The target is an HNH/Endo VII superfamily nuclease toxins domain-containing protein from Pseudomonadota.

Target sequence: MAGCPGTKNKKTTYEGKSRRDALRQAKRDAGIPNNQQPFEISRVDLGDGYGGNIRNAKGVPVQTRQYHYRDKQGSVVVIQEHSLGHSKATPLHGAEPHFNVRPVDKVNGKILDTGSVPDTHGHYNFPLGM

Starting antibody Fv, each chain numbered sequentially, with its residues marked VH or VL to distinguish them from the target's: VH: QVQLKESGPGLVAPSQSLSITCTVSGFSLTYYNVNWVRQPPGKGLEWLGMIKLSGSTNYNSALKSRLSISKDNSKSQVFLKMNSLHTDDTARYYCARQDEAEIVYWGQGTTLTVSS VL: DIQMTQSPASLSASVGETVTITCRASGNVNNFLAWYQQKQGKSPQLLVYYTSILEDGVPSRFSGSGSGTQYSLKINSLQPEDFGSYYCQHTSSGVFTFGGGTKLEIK

Co-folded model of the target and the binder:
């Protein structure tokens, strides 16, 4: 079914020059106007997949900050930021700061962490502190 | 390069009207909101209002009866008008581009003195 | 409009000290809060938005925190270039009220 309209291949990674660049590109790709303020910002502890939380070097749970937007069709799209509470583990080995673009289930409002928004990258990376 | 530059009369008498022009470059007024902020000498920042990309406006409720913000997209200009000036309106007036909700790019400001 | 009460109004500190500036909103601003720095004779510059997100190019010694109606800006290991005035601003509800400001002077 290659090339089917409405079927979207997930792009791998966008390398942003800055946090603002990465966010603006994620919004453009998701059909969110760049001047749109999120209508909600929420924070949740990043899960480890085993019922616990990912923690920074100080033992504090790493939070995922979630920005709730509406696309041009009025559908909710959530951009998740994985840099809040991020430890300095990145100097050795660690995940780069990035955004993920997630669809939201229209019925129950849950963020679909395994879903993808059409025409978006899997990760929108940016330099820490830039 | 994003730039904003304010131009105004400098000195105005009380009870008269103020008109300041903000000329922008490096971006289109059809994609970004522009805010007006003032700062009396030695005092803090006061938000006056904004004009949205659509042309609609929001104002500081304490001042809205005297304020009017408009724009000309084709000339890349935003206009601030304030009526019934008081000496308390003496301040530096800034225009600034808004990204989402945060004001990121500021003009250098222009000084207005209200004095007889 | 939501009012922002910022404290202290002025503050003197030495290089290397840690300082905290606070901002209280008259209503819940739901983390839609920014911090600006204004150096003498210059236009304001954005430091922090959405409570704790540093603007690009802002040193990591700056940090923001808070929720609801209570917010703080912390400057660790104060540097000579950090003196000037600091303003909080809420960005909730389409009206952008500033706090009264904090003048930070180096001893």
């Amino acid at each position: 079914m290659a090339g089917c309209p409405g079927t979207k291949n997930k792009k791998t990674t966008y390398e942003g020059k800055s946090r603002r660049d990465a966010l603006r590109q994620a919004k453009r790709d998701a059909g969110i106007p760049n001047n749109q303020q999120p209508f909600e910002i929420s924070r949740v502890d990043l899960g480890d997949g085993y019922g616990g939380n990912i923690r920074n070097a100080k033992g504090v749970p790493v939070q995922t900050r979630q920005y709730h937007y509406r696309d041009k069709q009025g559908s909710v799209v959530v951009i998740q930021e994985h840099s809040l509470g991020h430890s300095k583990a990145t100097p050795l080995h660690g995940a780069e700061p990035h955004f993920n673009v997630r669809p939201v289930d229209k019925v129950n409002g849950k963020i679909l962490d395994t879903g993808s928004v059409p025409d978006t990258h899997g990760h929108y990376n940016f330099p820490l502190g830039m | 390069q994003v730039q904003l530059k304010e131009s105004g009369p400098g000195l105005v008498a009380p009870s008269q009207s103020l008109s300041i022009t903000c000329t922008v470059s490096g971006f289109s007024l059809t994609y970004y909101n522009v805010n007006w902020v003032r700062q009396p000498p030695g005092k803090g920042l006061e938000w006056l209002g904004m004009i949205k990309l659509s042309g609609s406006t929001n104002y500081n409720s304490a001042l809205k009866s005297r304020l009017s913000i408009s724009k000309d997209n084709s000339k890349s200009q935003v206009f601030l008008k304030m009526n019934s000036l008081h000496t308390d309106d003496t301040a530096r007036y800034y225009c600034a581009r808004q990204d989402e909700a945060e004001i990121v790019y500021w003009g250098q400001g222009t000084t207005l003195t209200v004095s007889s | 409009d939501i009012q922002m009460t910022q404290s202290p109004a002025s503050l003197s500190a030495s290089v290397g000290e840690t300082v905290t500036i606070t901002c209280r909103a008259s209503g819940n601003v739901n983390n839609f809060l920014a911090w600006y720095q204004q150096k003498q004779g210059k236009s304001p510059q954005l430091l922090v938005y959405y409570t704790s997100i540093l603007e690009d190019g802002v040193p990591s010694r700056f940090s923001g925190s808070g929720s609801g109606t209570q917010y703080s800006l912390k400057i660790n290991s104060l540097q000579p270039e950090d003196f000037g005035s600091y303003y909080c601003q809420h960005t909730s509800s389409g009206v952008f009220t500033f706090g009264g400001g904090t003048k930070l002077e180096i001893k």

All structures and effects described here are computed predictions, and none comes from an experiment.

## VL F32I

Does VL F32I reduce the binder's affinity for the target? Yes, it is predicted to. The swap replaces an aromatic ring in CDR-L1 with a smaller, branched side chain. Neither version can be placed reliably on the target, so contacts cannot explain the loss. The starting design remains the parent sequence, the best so far and the base for the next candidate.

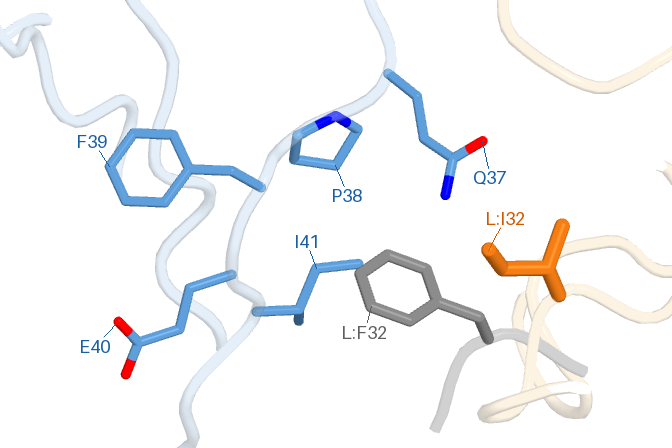
VL F32I beside target Q37, P38, F39, E40 and I41, with the old side chain gray, the new one orange and target residues blue. The close-ups each come from a single predicted structure, whose polar contacts are dashed; the text goes by what most predictions agree on, which may be fewer bonds.

## VL D56H

Does VL D56H make this antibody a weaker binder? Yes, weaker by prediction. Histidine removes a negative charge from CDR-L2, but the binding arrangement is uncertain both before and after, so no particular contact can be blamed. VL D56 stays.

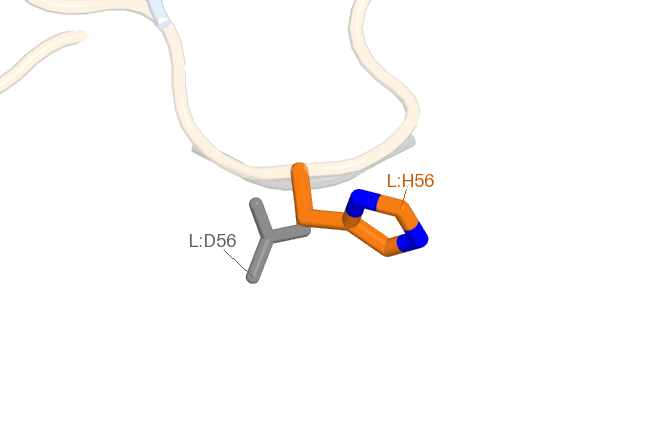
VL D56H, with the old binder laid onto the new pose and no target residue close enough to draw.

## VH E100T

Is VH E100T a neutral change as far as binding goes? No, it is computed to be detrimental. A long, acidic side chain in CDR-H3 becomes short and uncharged. Either reach or charge could matter, but neither complex is dependable enough to tell us, and the glutamate is kept.

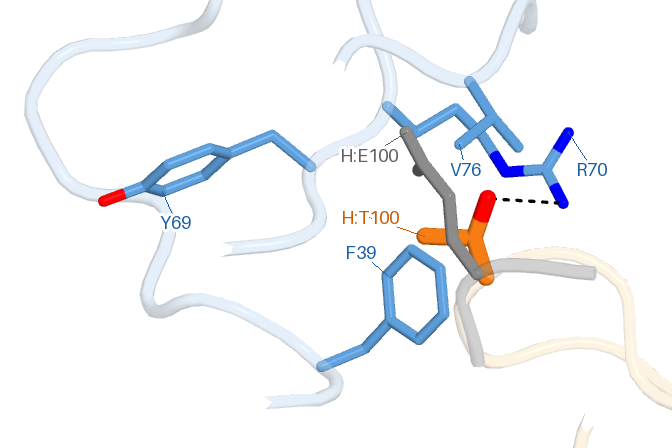
VH E100T near target F39, Y69, R70 and V76, with the old binder laid onto the new pose.

## VL D56N

Does VL D56N disrupt association with the target? Yes, the modelled association suffers, and the swap is dropped. Asparagine has nearly the shape of aspartate without its charge. Taken with the histidine result, this hints that the charge is useful, although there is still no trustworthy pose to check the idea against.

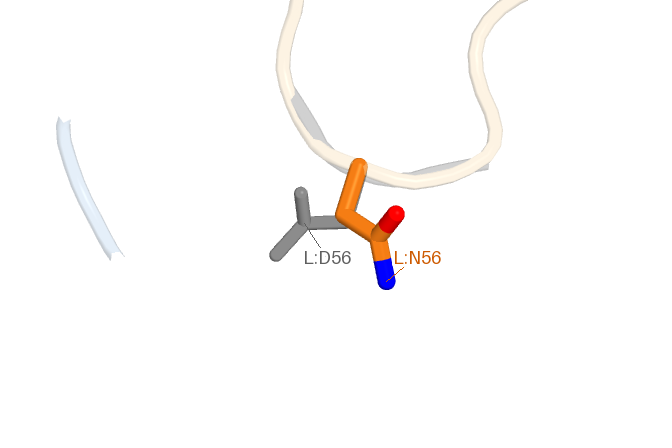
VL D56N, with the old binder laid onto the new pose and no target residue within drawing range.

## VL N31G

Should VL N31G go into the affinity-maturation round? Yes, it is predicted to boost binding, and it joins the parent sequence. The antibody now settles into a credible position on the target, yet the glycine itself makes no lasting contact. Glycine has no side chain and allows unusual backbone angles, so it may help CDR-L1 present its neighbors, but that is an inference.

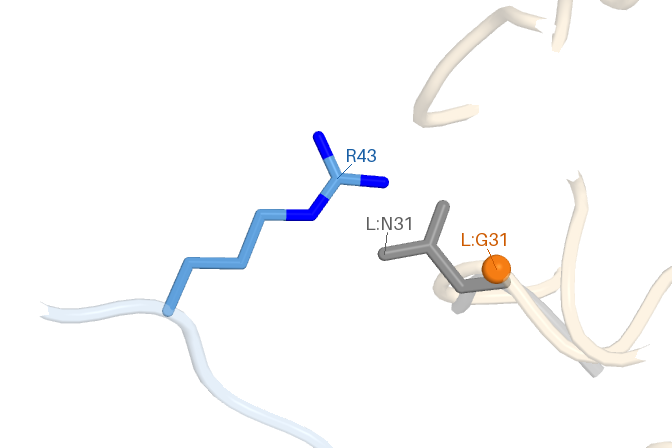
VL N31G, shown with target R43.

## VL Y50E

Does VL Y50E reduce affinity? Yes, the computed affinity falls. In the parent sequence, this CDR-L2 tyrosine rests against target P38, I41 and Y67 and forms a backbone hydrogen bond with R65. Glutamate keeps that bond and the contact with Y67, and adds a salt bridge to R65 and a hydrogen bond to Y67, but it loses P38 and I41.

The heavy chain shifts too. VH Y32 and VH E100 come against target R24, and VH E100 takes over the salt bridge to R20 from VH D99 while giving up its bonds to K27 and Y69. The new polar contacts apparently cannot repay the lost nonpolar cover and this rearrangement, so the tyrosine stays.

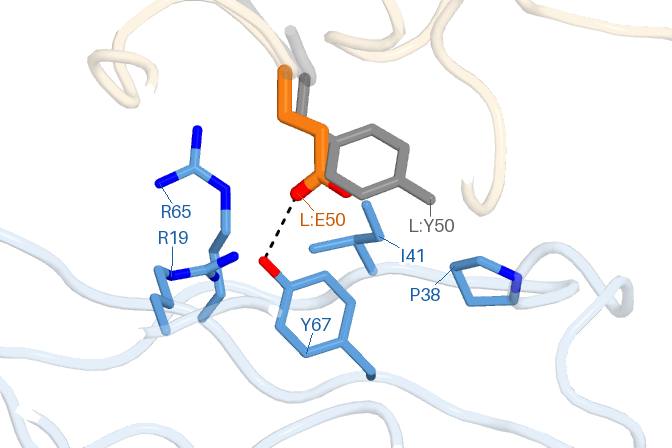
VL Y50E among target R19, P38, I41, R65 and Y67.

## VL F32Q

Does VL F32Q make the antibody a weaker binder? Yes, a much weaker one in the model, and it is discarded. The phenylalanine lies across target Q37, P38, E40 and I41, whereas with glutamine the complex can no longer be placed with confidence. Since isoleucine also fell short, this patch probably wants a broad, flat ring, and greasiness alone may not be enough.

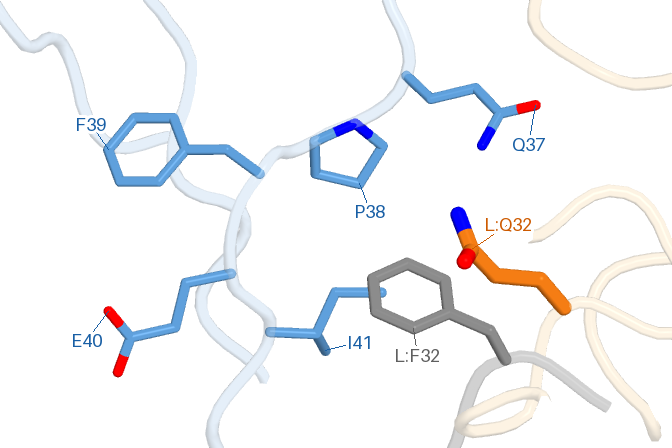
VL F32Q facing target Q37, P38, F39, E40 and I41.

## VH Y31D

Is VH Y31D neutral for binding? No, it is predicted to be beneficial, and it is carried forward alongside VL N31G. The CDR-H1 tyrosine only grazes target N35, and the aspartate has no regular partner at all. The differences lie elsewhere: VH Y32 now leans on target R24, VL I53 meets R65, and VH R97 no longer sits close to the like-charged R24. A small acidic residue may let the antibody seat itself better against this positively charged surface.

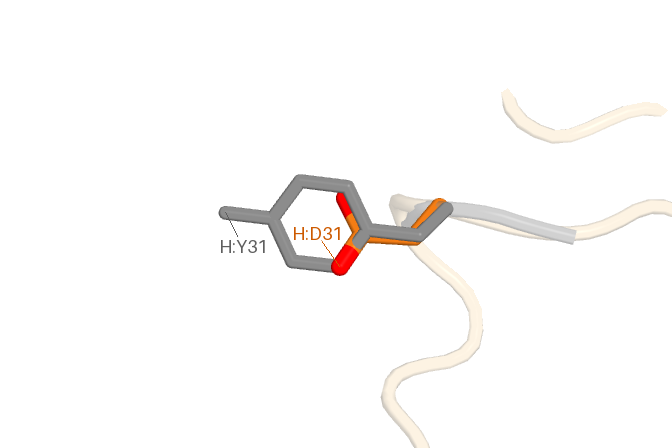
VH Y31D, with no target residue near enough to appear.

## VL S93N

Does VL S93N disrupt association? Yes, association is predicted to weaken, so the serine is retained. Neither the serine nor the larger asparagine at this CDR-L3 position touches the target consistently, and the contacts leave the result unexplained.

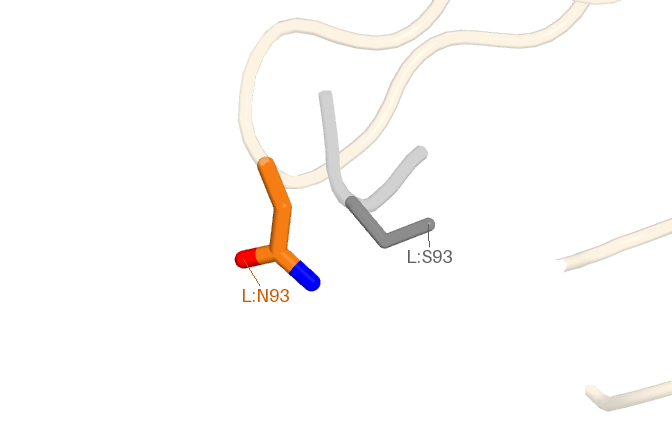
VL S93N, with no target residue close enough to show.

## VH E100R

Should VH E100R go into affinity maturation? No, it is expected to undermine binding badly. The glutamate forms a salt bridge with target K27, lies against Q37 and Y69, and hydrogen-bonds to Y69. With arginine, no reliable pose remains. Reversing the charge would set a positive group beside the lysine, and threonine would simply remove the attraction, so both results fit a need for an acid here.

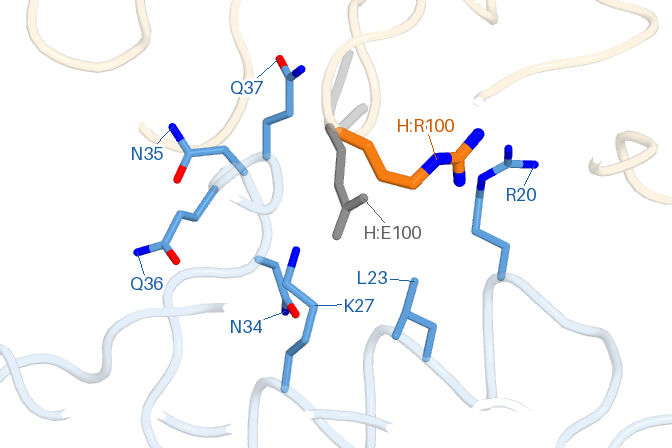
VH E100R near target R20, L23, K27 and Q37, with the variant laid onto the earlier design's pose.

## VL D56Q

Does VL D56Q reduce affinity? Yes, the predicted drop is large, and the aspartate stays. It only brushes target S18, R19 and M130, and glutamine still brushes S18 and M130. Farther off, VL Y49 gains contact with R19, while VH D99 loses its salt bridge to R24.

Histidine, asparagine and glutamine all remove the negative charge, and all fare worse. Attraction to the nearby arginine-rich helix is a plausible reason, though such light contacts hardly account for so large an effect.

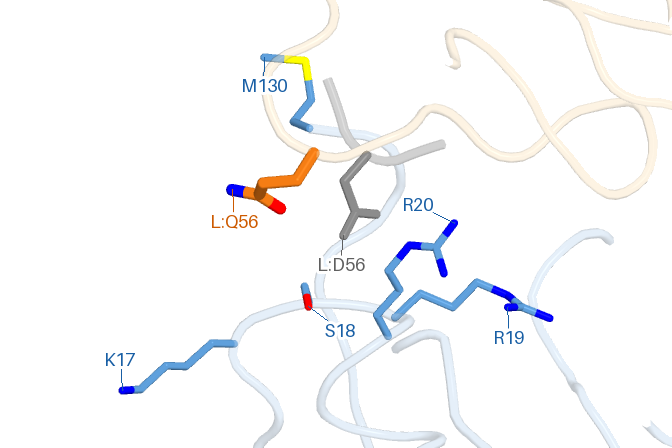
VL D56Q near target K17, S18, R19, R20 and M130.

## VH D31M

Does VH D31M make the antibody a weaker binder? Yes, far weaker by computation, and it is set aside. The aspartate has no stable target contact to lose, yet with methionine the whole pose becomes uncertain. Tyrosine and methionine are both larger and uncharged, so aspartate's advantage could come from size or from charge. These candidates cannot separate the two.

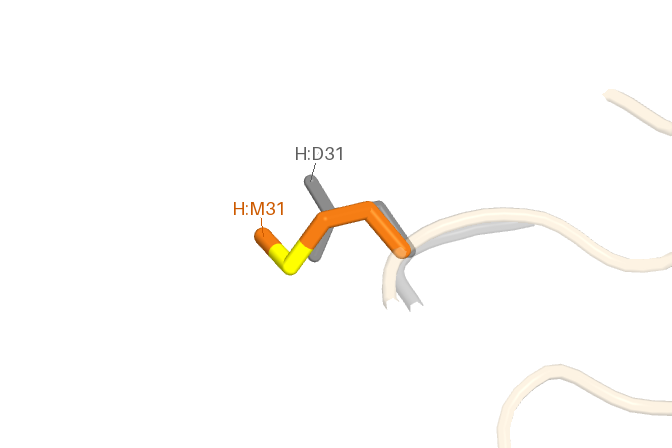
VH D31M, with the variant laid onto the earlier design's pose and no target residue in drawing range.

## VL S52L

Is VL S52L a neutral change? No, the model finds it detrimental, and the parent sequence stands. This CDR-L2 serine hydrogen-bonds to target R65, while leucine can only rest against it. The arginine's charged tip is probably better served by an oxygen that accepts a hydrogen bond than by a hydrocarbon.

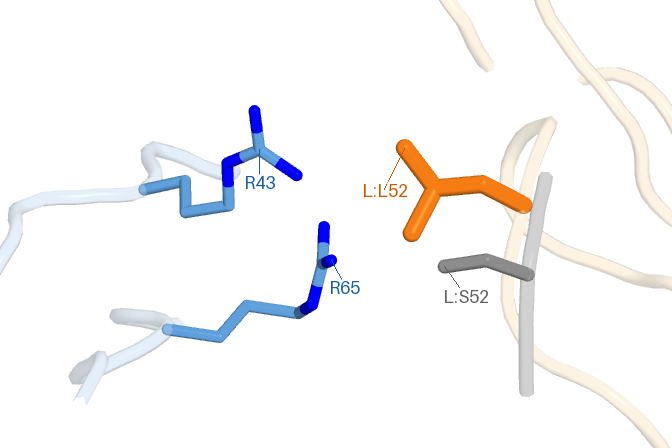
VL S52L next to target R43 and R65.

## VL F32W

Does VL F32W disrupt association? No, predicted association is essentially unaffected. Tryptophan preserves the phenylalanine's contacts with target Q37, P38 and I41 and extends to F39, while VL Y50 loses its backbone hydrogen bond to R65. The gain and loss may cancel. The result supports an aromatic preference at this position, but the larger ring brings no advantage, so phenylalanine is kept.

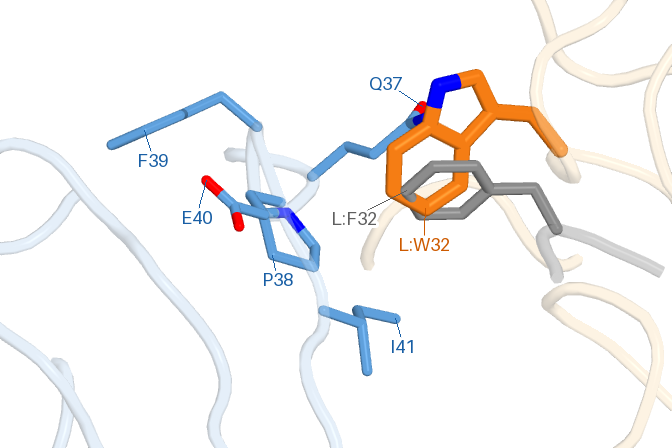
VL F32W against target Q37, P38, F39, E40 and I41.

## VL S52D

Should VL S52D go into affinity maturation? Yes, it is computed to improve binding, and it enters the parent sequence. Where serine offers a hydrogen bond to target R65, aspartate forms salt bridges with both R43 and R65. These arginines project from strands, and a short carboxylate can engage them together. The order of leucine, then serine, then aspartate suggests that a polar partner is good here and a negatively charged one better.

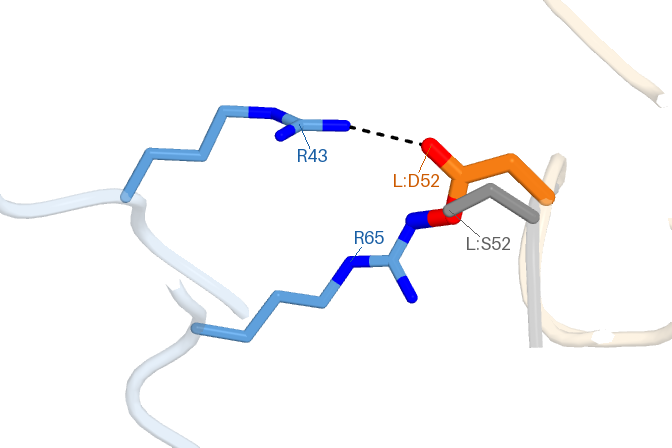
VL S52D with target R43 and R65.

## VL S93N with VL D52 in place

Does VL S93N reduce affinity in this new background? No, the predicted affinity stays about level, and the swap is not adopted. Again, neither residue holds a contact with the target. The earlier penalty does not recur, so it may depend on the background or reflect variation between predictions.

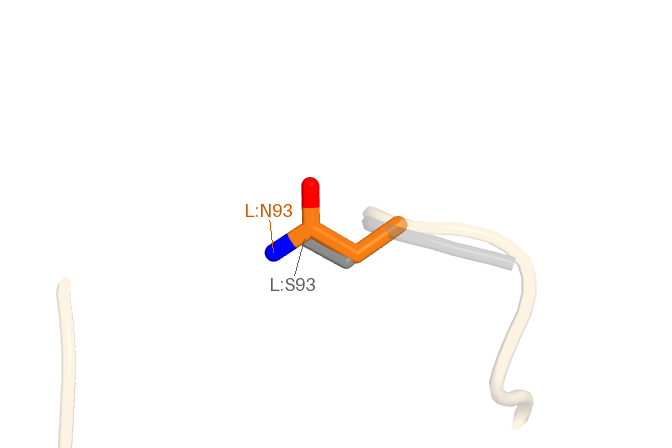
VL S93N in the VL D52 background, with no target residue close enough to draw.

## VH Y32F

Does VH Y32F make the antibody a weaker binder? No, modelled binding is much the same. The CDR-H1 tyrosine both lies against target R24 and hydrogen-bonds to it. Phenylalanine lacks the hydroxyl and keeps only the packing, which suggests that the hydrogen bond adds little. With nothing gained, tyrosine remains.

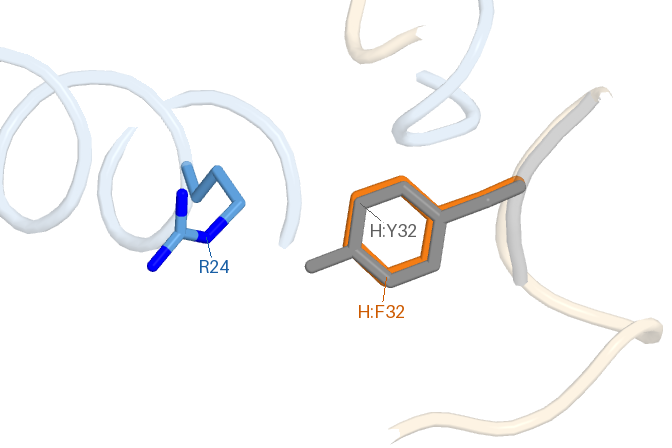
VH Y32F alongside target R24.

## What the target wants

The best design carries VH Y31D and VL N31G/S52D. It is predicted to bind far better than the start, with moderate confidence in its interface.

Final sequence: VH: QVQLKESGPGLVAPSQSLSITCTVSGFSLTDYNVNWVRQPPGKGLEWLGMIKLSGSTNYNSALKSRLSISKDNSKSQVFLKMNSLHTDDTARYYCARQDEAEIVYWGQGTTLTVSS VL: DIQMTQSPASLSASVGETVTITCRASGNVNGFLAWYQQKQGKSPQLLVYYTDILEDGVPSRFSGSGSGTQYSLKINSLQPEDFGSYYCQHTSSGVFTFGGGTKLEIK

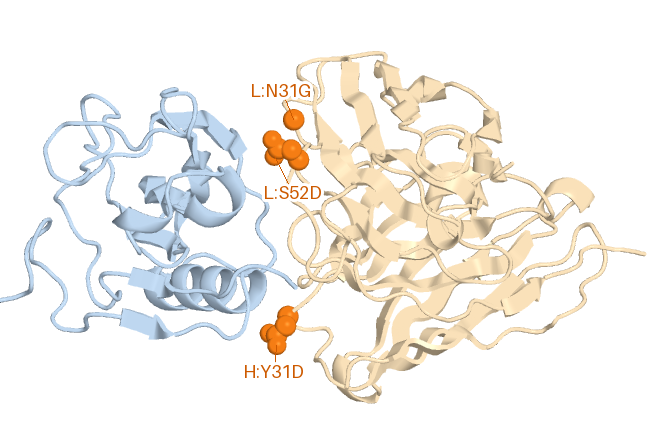
The whole final complex, with the target pale blue, the binder pale orange and the side chains that differ from the start as orange spheres.

The predictions favor acids facing the target's basic residues. Along the helix, VH D99 pairs with R20 and R24, VH E100 with K27, and VH E102 and VL E55 with R20. On the strands, VL D52 pairs with R43 and R65. Of these, only VH E100 and VL D52 are tested by swaps, so the others rest on modelled contacts alone.

They also favor aromatic rings at VL 32 and VL 50, covering target Q37, P38 and I41, while either tyrosine or phenylalanine serves at VH 32 against R24. Around these, and untested, VL Y49 hydrogen-bonds to R19, VL I53 lies against R19, R65 and Y67, VH N33 and VH L53 meet N35, and VH A101 and VL T91 meet Q37. Glycine at VL 31 and aspartate at VH 31 and VL 56 are preferred despite little or no direct contact.

The predictions argue against removing or reversing the charge at VH E100, neutralizing VL D56, and placing a bulky uncharged residue at VH 31 or leucine at VL 52. They also argue against giving up the rings over P38 and I41, even in exchange for a new salt bridge.